# Designing a nanobody against a RelE family toxin

The target is a type II toxin-antitoxin system RelE family toxin from Corynebacterium.

Target sequence: MKFTKQATKELRKIRQGNPDIFRKIRESIKDLAENPFPNGYKKLKGEDDAYRIRVGSYRVLYTVKDAELLIEVFRVGPRGDVYKHITQ

Starting nanobody, numbered sequentially along the chain: QVQLQESGGGLVQAGGSLRLSCAASGRTSEINTMGWFRQAPGKEREFVTAISRSGRGINYADSVKGRFTISRDNAKNTAYLQMNSLKPEDTAVYYCAGLKGFTRPEASKYAYWGQGTQVTVSS

The two are predicted to dock like this:
Amino acid sequence: MKFTKQATKELRKIRQGNPDIFRKIRESIKDLAENPFPNGYKKLKGEDDAYRIRVGSYRVLYTVKDAELLIEVFRVGPRGDVYKHITQ
Amino acid sequence: QVQLQESGGGLVQAGGSLRLSCAASGRTSEINTMGWFRQAPGKEREFVTAISRSGRGINYADSVKGRFTISRDNAKNTAYLQMNSLKPEDTAVYYCAGLKGFTRPEASKYAYWGQGTQVTVSS
Repeated sequence: MKFTKQATKELRKIRQGNPDIFRKIRESIKDLAENPFPNGYKKLKGEDDAYRIRVGSYRVLYTVKDAELLIEVFRVGPRGDVYKHITQ
Repeated sequence: QVQLQESGGGLVQAGGSLRLSCAASGRTSEINTMGWFRQAPGKEREFVTAISRSGRGINYADSVKGRFTISRDNAKNTAYLQMNSLKPEDTAVYYCAGLKGFTRPEASKYAYWGQGTQVTVSS
């Protein structure tokens, strides 16, 4: 499991501002490491093998690299913030 | 480099149970995920279930949730599919499949396939 610099900053901000949702987000991200395609996942448009899951009003955006067994979280935030440059 | 062999198929009455096994041999370190697909006559191969090497990554198709249970024994390189409360619509050839990556429902992502075992559920 890897996090981009932006996702790390976003997680830190959420932890400071809302520890309860941060805990739920952290548990959901932990579950992704075992199963990156849980119920309610959605594939994002594009060629990056990128996906999102929902945690309340928040979204976790990640990529999956099967050959490396690697998941990279690249955005975490409220719905309106994370889709700025990504179509649904 | 990896070979998968299914066993345990057969004929069973509706409401009955069967247990399928899939033994992996060869370069089994190339398999993180083992799963099951099925194909009825005239239909496309459909996802049934898959399990990761840790046993914690498990997916089920909606049509089998609550009736089928996947497990694996890593010491034997074998996956098991316990099928309970079988229905005539479960009739199909069941294929074991393997891939290096995470559990996925897409058949095209699986690199290794067994020859299939017939499951027939009579009413």

Every structure and binding outcome described here is a computational prediction, not a measurement.

## Step 1: N32D+F102E

With N32D+F102E, predicted affinity decreases relative to the parent, the best design so far, which here is the starting nanobody.

In the parent, Asn32 of CDR1 rests against the target's Leu69. Phe102 of CDR3 lies against the target's Pro36, Val64, Leu69, Leu70 and Ile71, and its backbone hydrogen-bonds to the target's Asp66. The variant has no reliably modelled binding pose. Placing carboxylates beside a hydrophobic patch is probably costly, though the two changes cannot be judged separately.

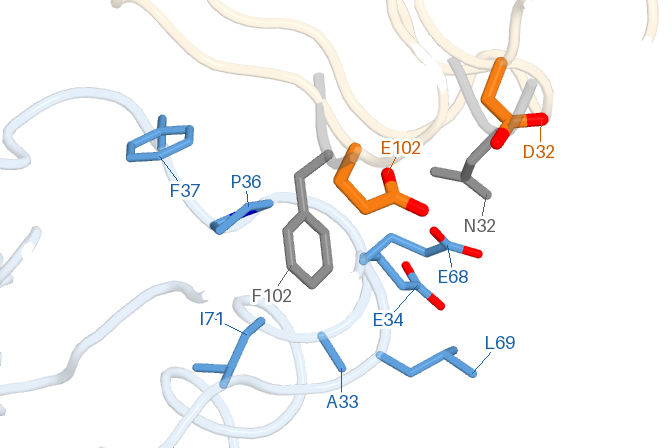
N32D+F102E near the target's Pro36, Leu69 and Ile71, with old side chains in gray, new ones in orange and target residues in blue. The close-ups each come from a single predicted structure, whose polar contacts are dashed; only those that persist from model to model count as bonds in the text.

## Step 2: F102L+R104D

The nanobody carrying F102L+R104D is predicted to bind more weakly.

The parent's Arg104, also in CDR3, leans on the target's Phe37 and Asp66 and forms salt bridges with Asp49 and Asp66. Aspartate would bring a negative charge toward those two acids, while leucine shrinks the hydrophobic side chain at 102. Either could explain why the prediction cannot settle on a bound arrangement.

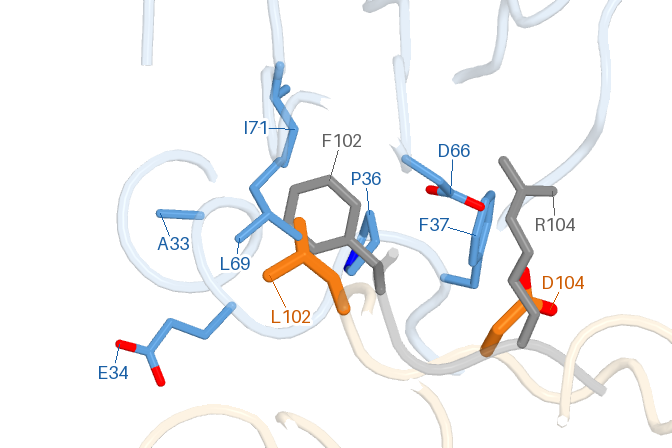
F102L+R104D with the target's Pro36, Phe37, Asp66, Leu69 and Ile71.

## Step 3: F102S

Predicted affinity decreases with F102S alone.

Serine is small and polar, and cannot span the five target residues that the phenyl ring covers. Its backbone could in principle still bond to the target's Asp66, yet no dependable pose emerges. This suggests that the backbone bond is not enough without side-chain packing.

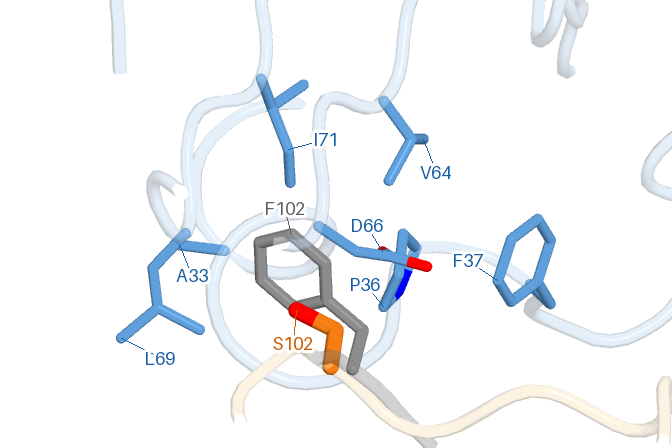
F102S with the target's Pro36, Val64, Asp66, Leu69 and Ile71.

## Step 4: F102L

F102L, now on its own, gives a design predicted to bind more weakly.

Leucine is hydrophobic like phenylalanine, but shorter and branched, and the model cannot place this variant with confidence. The patch running from the target's Pro36 to its Ile71 seems to select for size and shape as well as hydrophobicity. This change is thus unfavorable even without the charge reversal that accompanied it in step 2.

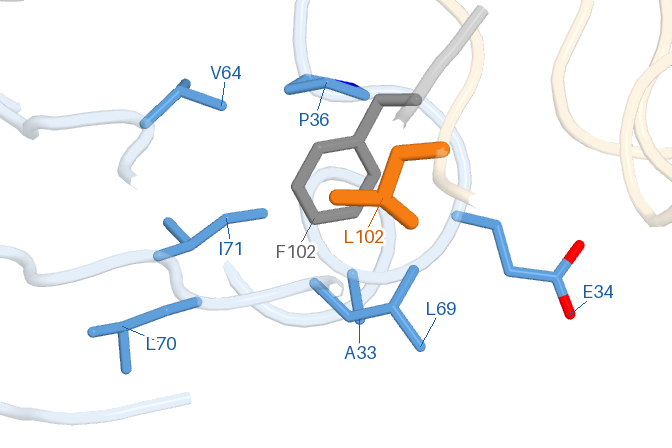
F102L with the target's Pro36, Val64, Leu69, Leu70 and Ile71.

## Step 5: F102N

When F102N is introduced, predicted affinity decreases.

Asparagine has a planar end, but it is a small polar amide. Burying it where the ring meets the target's Val64, Leu69 and Ile71 would probably cost hydrogen bonds to water and offer little in return. The bound arrangement is again uncertain, and the starting nanobody remains the parent.

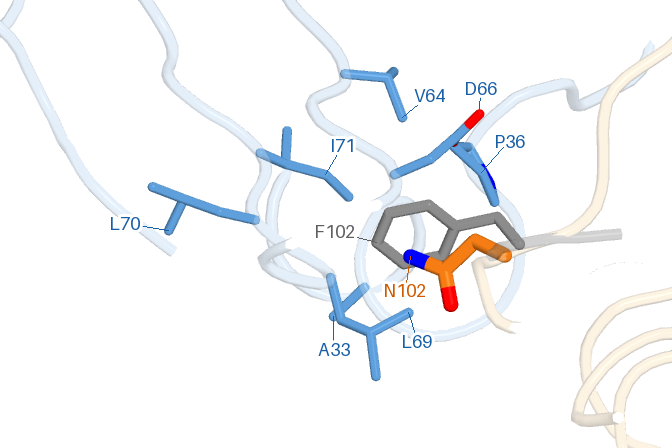
F102N with the target's Pro36, Val64, Asp66, Leu69 and Ile71.

## Step 6: N59G+G101L

The pair N59G+G101L is predicted to bind more weakly than the parent.

The parent's Asn59, in CDR2, hydrogen-bonds to the target's Asn35, while Gly101 in CDR3 only grazes the target's Asp66 and Leu69. The first change removes an amide, and the second adds bulk next to Phe102, where glycine may allow a close approach or a particular backbone turn. With no trustworthy pose and two changes at once, the cause stays open.

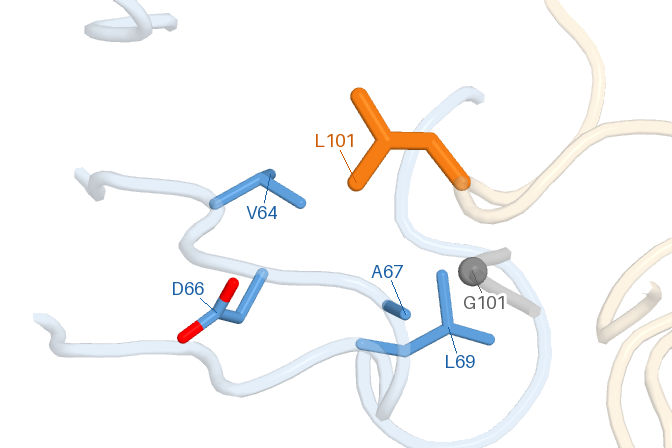
G101L with the target's Val64, Asp66, Ala67 and Leu69.

## Step 7: S52T

With S52T, predicted affinity increases, and this design becomes the parent.

Ser52 in CDR2 makes only marginal contact with the target's Glu34, and Thr52 makes no consistent contact with the target. Threonine keeps the hydroxyl and adds a methyl group that could influence the loop's shape, but the contacts do not explain the gain.

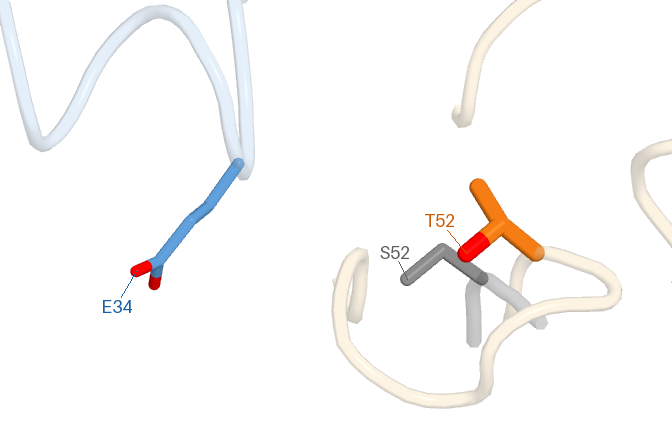
S52T with the target's Glu34.

## Step 8: T103I

T103I is predicted to bind much more weakly.

The parent's Thr103 sits between Phe102 and Arg104 and just brushes the target's Asn35 and Phe37. Isoleucine keeps the branching but replaces the hydroxyl with a larger hydrocarbon group, and no reliable pose is found. A small polar side chain may be needed here to seat its two neighbors, however little it touches the target itself.

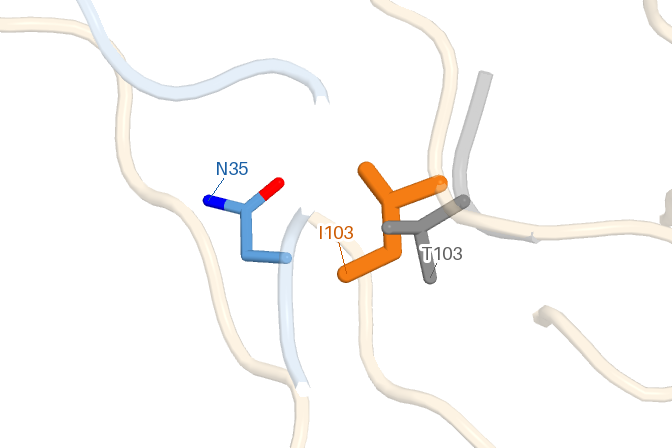
T103I with the target's Asn35.

## Step 9: I58S

Predicted affinity decreases after I58S.

Position 58 in CDR2 makes glancing contact with the target's Asn35 whether it holds isoleucine or serine, so the contacts offer no explanation. One possibility is that the larger side chain supports CDR2 from within the nanobody.

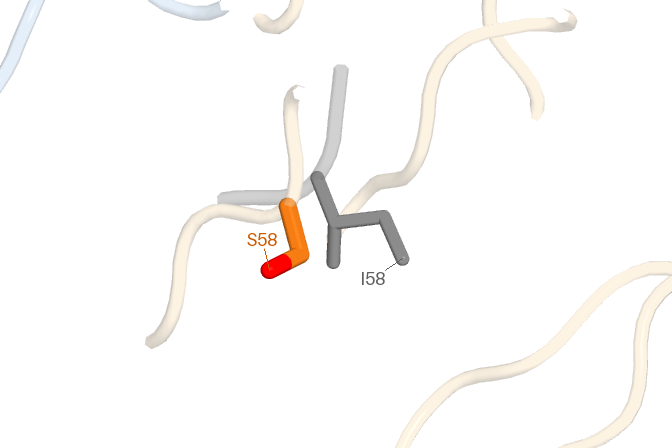
Close-up of I58S, with no target residue near enough to be drawn.

## Step 10: R104S

R104S brings a large decrease in predicted affinity.

In this parent, Arg104 packs against the target's Phe37 and Asp66, pairs with Asp49 and Asp66, and hydrogen-bonds to Tyr51. Serine has neither the reach nor the charge for these roles, and the variant's pose is unresolved. Simply removing the arginine side chain is damaging, without any negative charge being added.

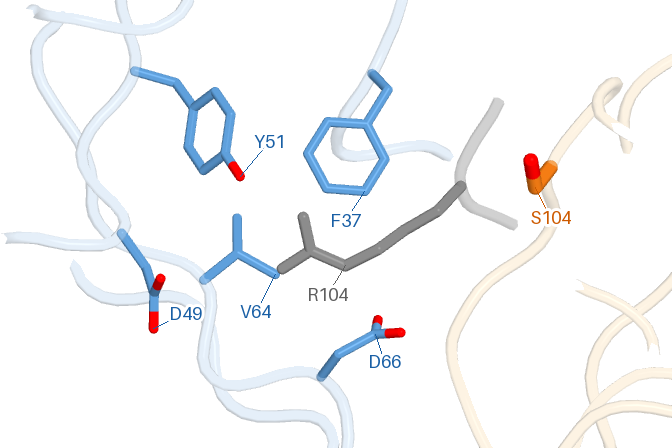
R104S with the target's Phe37, Asp49, Tyr51 and Asp66.

## Step 11: K109R

The K109R variant is predicted to bind more tightly and takes over as parent.

Lys109 in CDR3 scarcely reaches the target's Asp49, whereas Arg109 forms a salt bridge with it. Both are positive, so the benefit probably comes from geometry. Arginine reaches a little farther, and its guanidinium group offers several hydrogen-bond donors to a carboxylate.

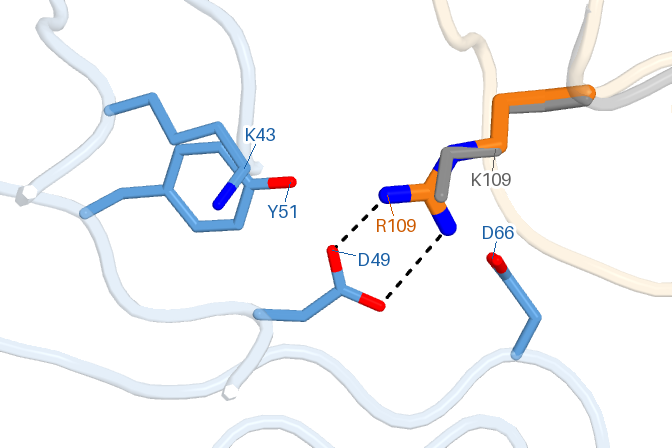
K109R with the target's Lys43, Asp49, Tyr51 and Asp66.

## Step 12: L99F

Predicted affinity increases with L99F, which is carried forward alongside S52T and K109R.

Leu99 in CDR3 is barely in contact with the target's Asp66, but Phe99 packs against it. The larger ring plausibly fills a gap at the interface. Even a charged target residue offers surface for packing, and the nanobody's Arg104 is there to balance this one's charge.

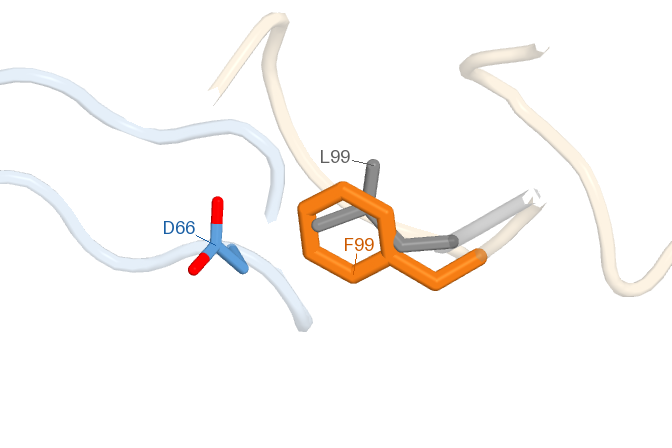
L99F with the target's Asp66.

## Step 13: T103I

Applied to the current parent, T103I decreases predicted affinity.

Here Thr103 hydrogen-bonds to the target's Asn35. Isoleucine cannot make that side-chain bond and only skims the target's Phe37. The nanobody's Phe102 gains contact with Leu70, but its Ile58 loses a backbone hydrogen bond to Asn35 and its Arg104 stops packing against Asp66. The change appears to disturb both CDR2 and CDR3, and as in step 8, the smaller hydroxyl-bearing residue is preferred.

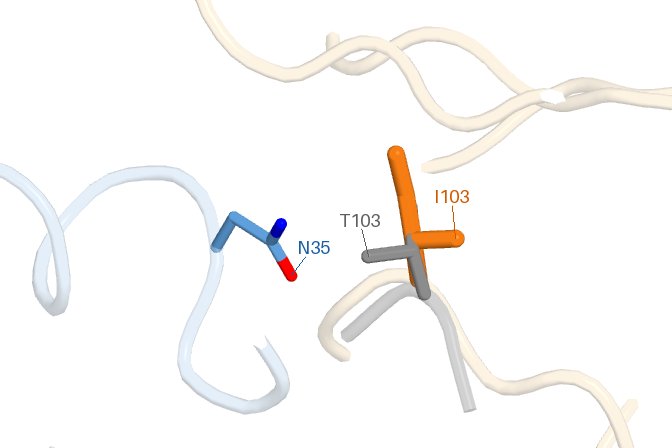
T103I with the target's Asn35.

## Step 14: R104Q

With R104Q, the nanobody is predicted to bind more weakly.

Glutamine is long enough to keep the packing against the target's Phe37 and Asp66, and it hydrogen-bonds to Asp66. However, both salt bridges and the bond to the target's Tyr51 disappear, as does the bond from the nanobody's Asn59 to Asn35. Taken with step 10, this suggests that length preserves part of arginine's role, while the rest needs its charged tip.

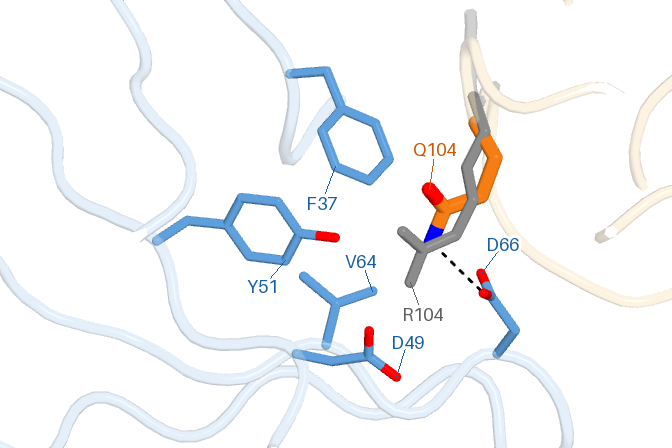
R104Q with the target's Phe37, Asp49, Tyr51 and Asp66.

## Step 15: T52S+A111D

For T52S+A111D, predicted affinity increases, and the pair is adopted into the parent.

T52S restores the original serine in CDR2, and A111D puts an acid in CDR3. Neither position contacts the target consistently, before or after. The nanobody's Phe102, however, gains packing against the target's Asp66 and Leu70, which hints at an indirect adjustment of CDR3. Neither change is tested alone in this parent, so the credit cannot be divided.

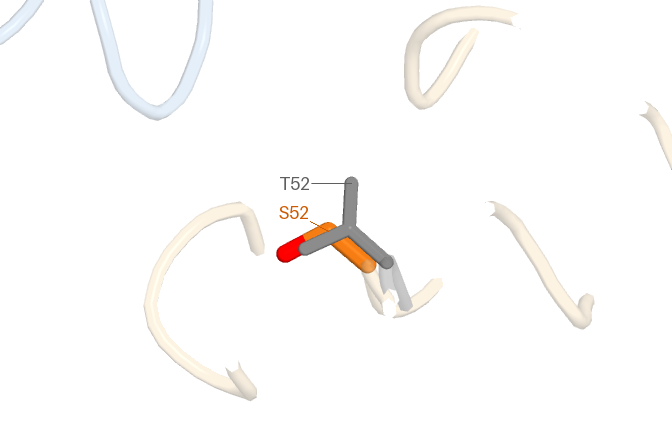
Close-up of T52S, with no target residue near enough to be drawn.

## Step 16: N59S

N59S is predicted to bind more weakly than its parent.

The amide of the nanobody's Asn59 hydrogen-bonds to the target's Asn35, but Ser59 hardly touches that residue. Serine can also form hydrogen bonds, so its shorter reach is the likely problem.

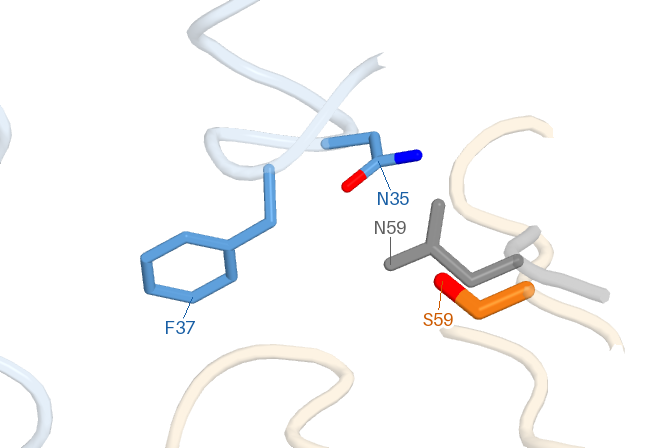
N59S with the target's Asn35 and Phe37.

## Step 17: F99L+G101I

Predicted affinity decreases sharply with F99L+G101I.

F99L removes the ring that lies against the target's Asp66, undoing step 12. G101I puts a branched side chain where glycine lightly touches the target's Asp66 and Leu69. No convincing pose results. Earlier parents bind in the model with Leu99, so crowding at 101 is a reasonable suspect, as in step 6, but neither step isolates it.

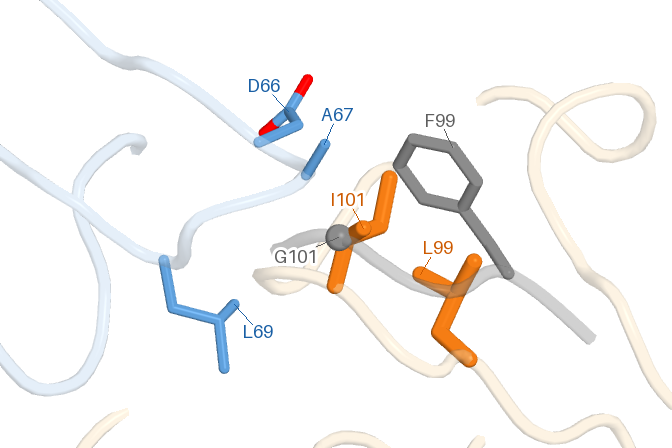
F99L+G101I with the target's Asp66, Ala67 and Leu69.

## Step 18: F102M

The F102M design is predicted to bind more weakly.

Met102 keeps the ring's contacts with the target's Pro36, Val64, Leu69, Leu70 and Ile71, along with the backbone bond to Asp66, but no longer packs against Asp66. The nanobody's Pro105 gains contact with the target's Phe37. Three hydrogen bonds are lost, from the nanobody's Ser54, Asn59 and framework Lys65 to the target's Glu34, Asn35 and Asn39, respectively. Flexible methionine seems able to cover the patch without holding the nanobody in place as well as a rigid ring does.

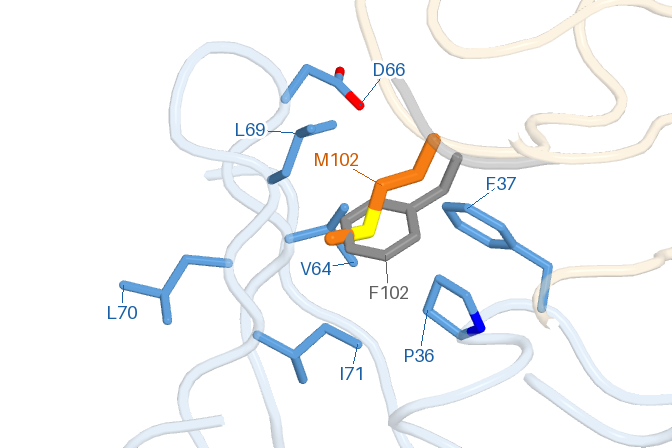
F102M with the target's Pro36, Val64, Asp66, Leu69, Leu70 and Ile71.

## What the target wants from a binder

The best design is the one from step 15. It differs from the start by L99F+K109R+A111D, has a confidently modelled interface, and is predicted to bind much more tightly.

Final nanobody: QVQLQESGGGLVQAGGSLRLSCAASGRTSEINTMGWFRQAPGKEREFVTAISRSGRGINYADSVKGRFTISRDNAKNTAYLQMNSLKPEDTAVYYCAGFKGFTRPEASRYDYWGQGTQVTVSS

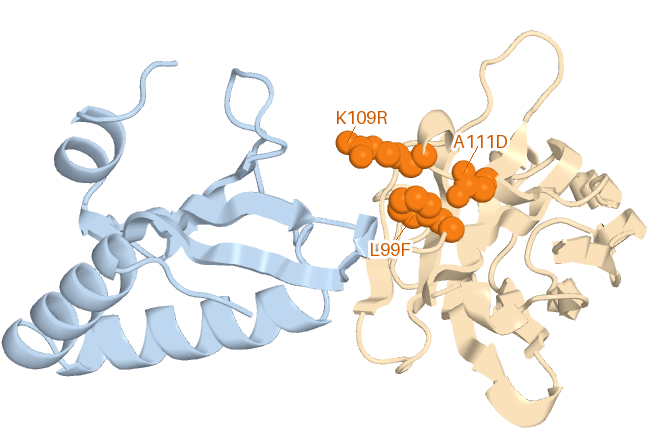
The final complex, with the target in pale blue, the nanobody in pale orange and the side chains that differ from the start as orange spheres.

The predictions favor a large, rigid hydrophobic side chain at nanobody position 102, covering the target's Pro36 and the strand residues Val64, Leu69, Leu70 and Ile71. Phenylalanine outperforms every replacement tried, including leucine and methionine.

They also favor arginine at 104 and 109, both of which pair with the target's Asp49 and Asp66 in the final model. Arg104 additionally engages the target's Phe37 and Tyr51. Around the target's Asp66, the nanobody's Phe99 adds packing and the backbone of Phe102 adds a hydrogen bond, while its Lys100 rests on the neighboring Ala67.

CDR2 supplies a polar edge. Ser54 and Arg56 engage the target's Glu34, and Asn59 and the backbone of Ile58 bond to its Asn35. Beyond CDR2, the nanobody's Lys65 bonds to the target's Asn39, and its Asn32 rests on Leu69.

The predictions argue against smaller or polar residues at 102, loss of the positive charge at 104, isoleucine in place of Thr103, and serine at 58 or 59. Bulk at 101 also looks unfavorable, though it is only tested alongside other changes.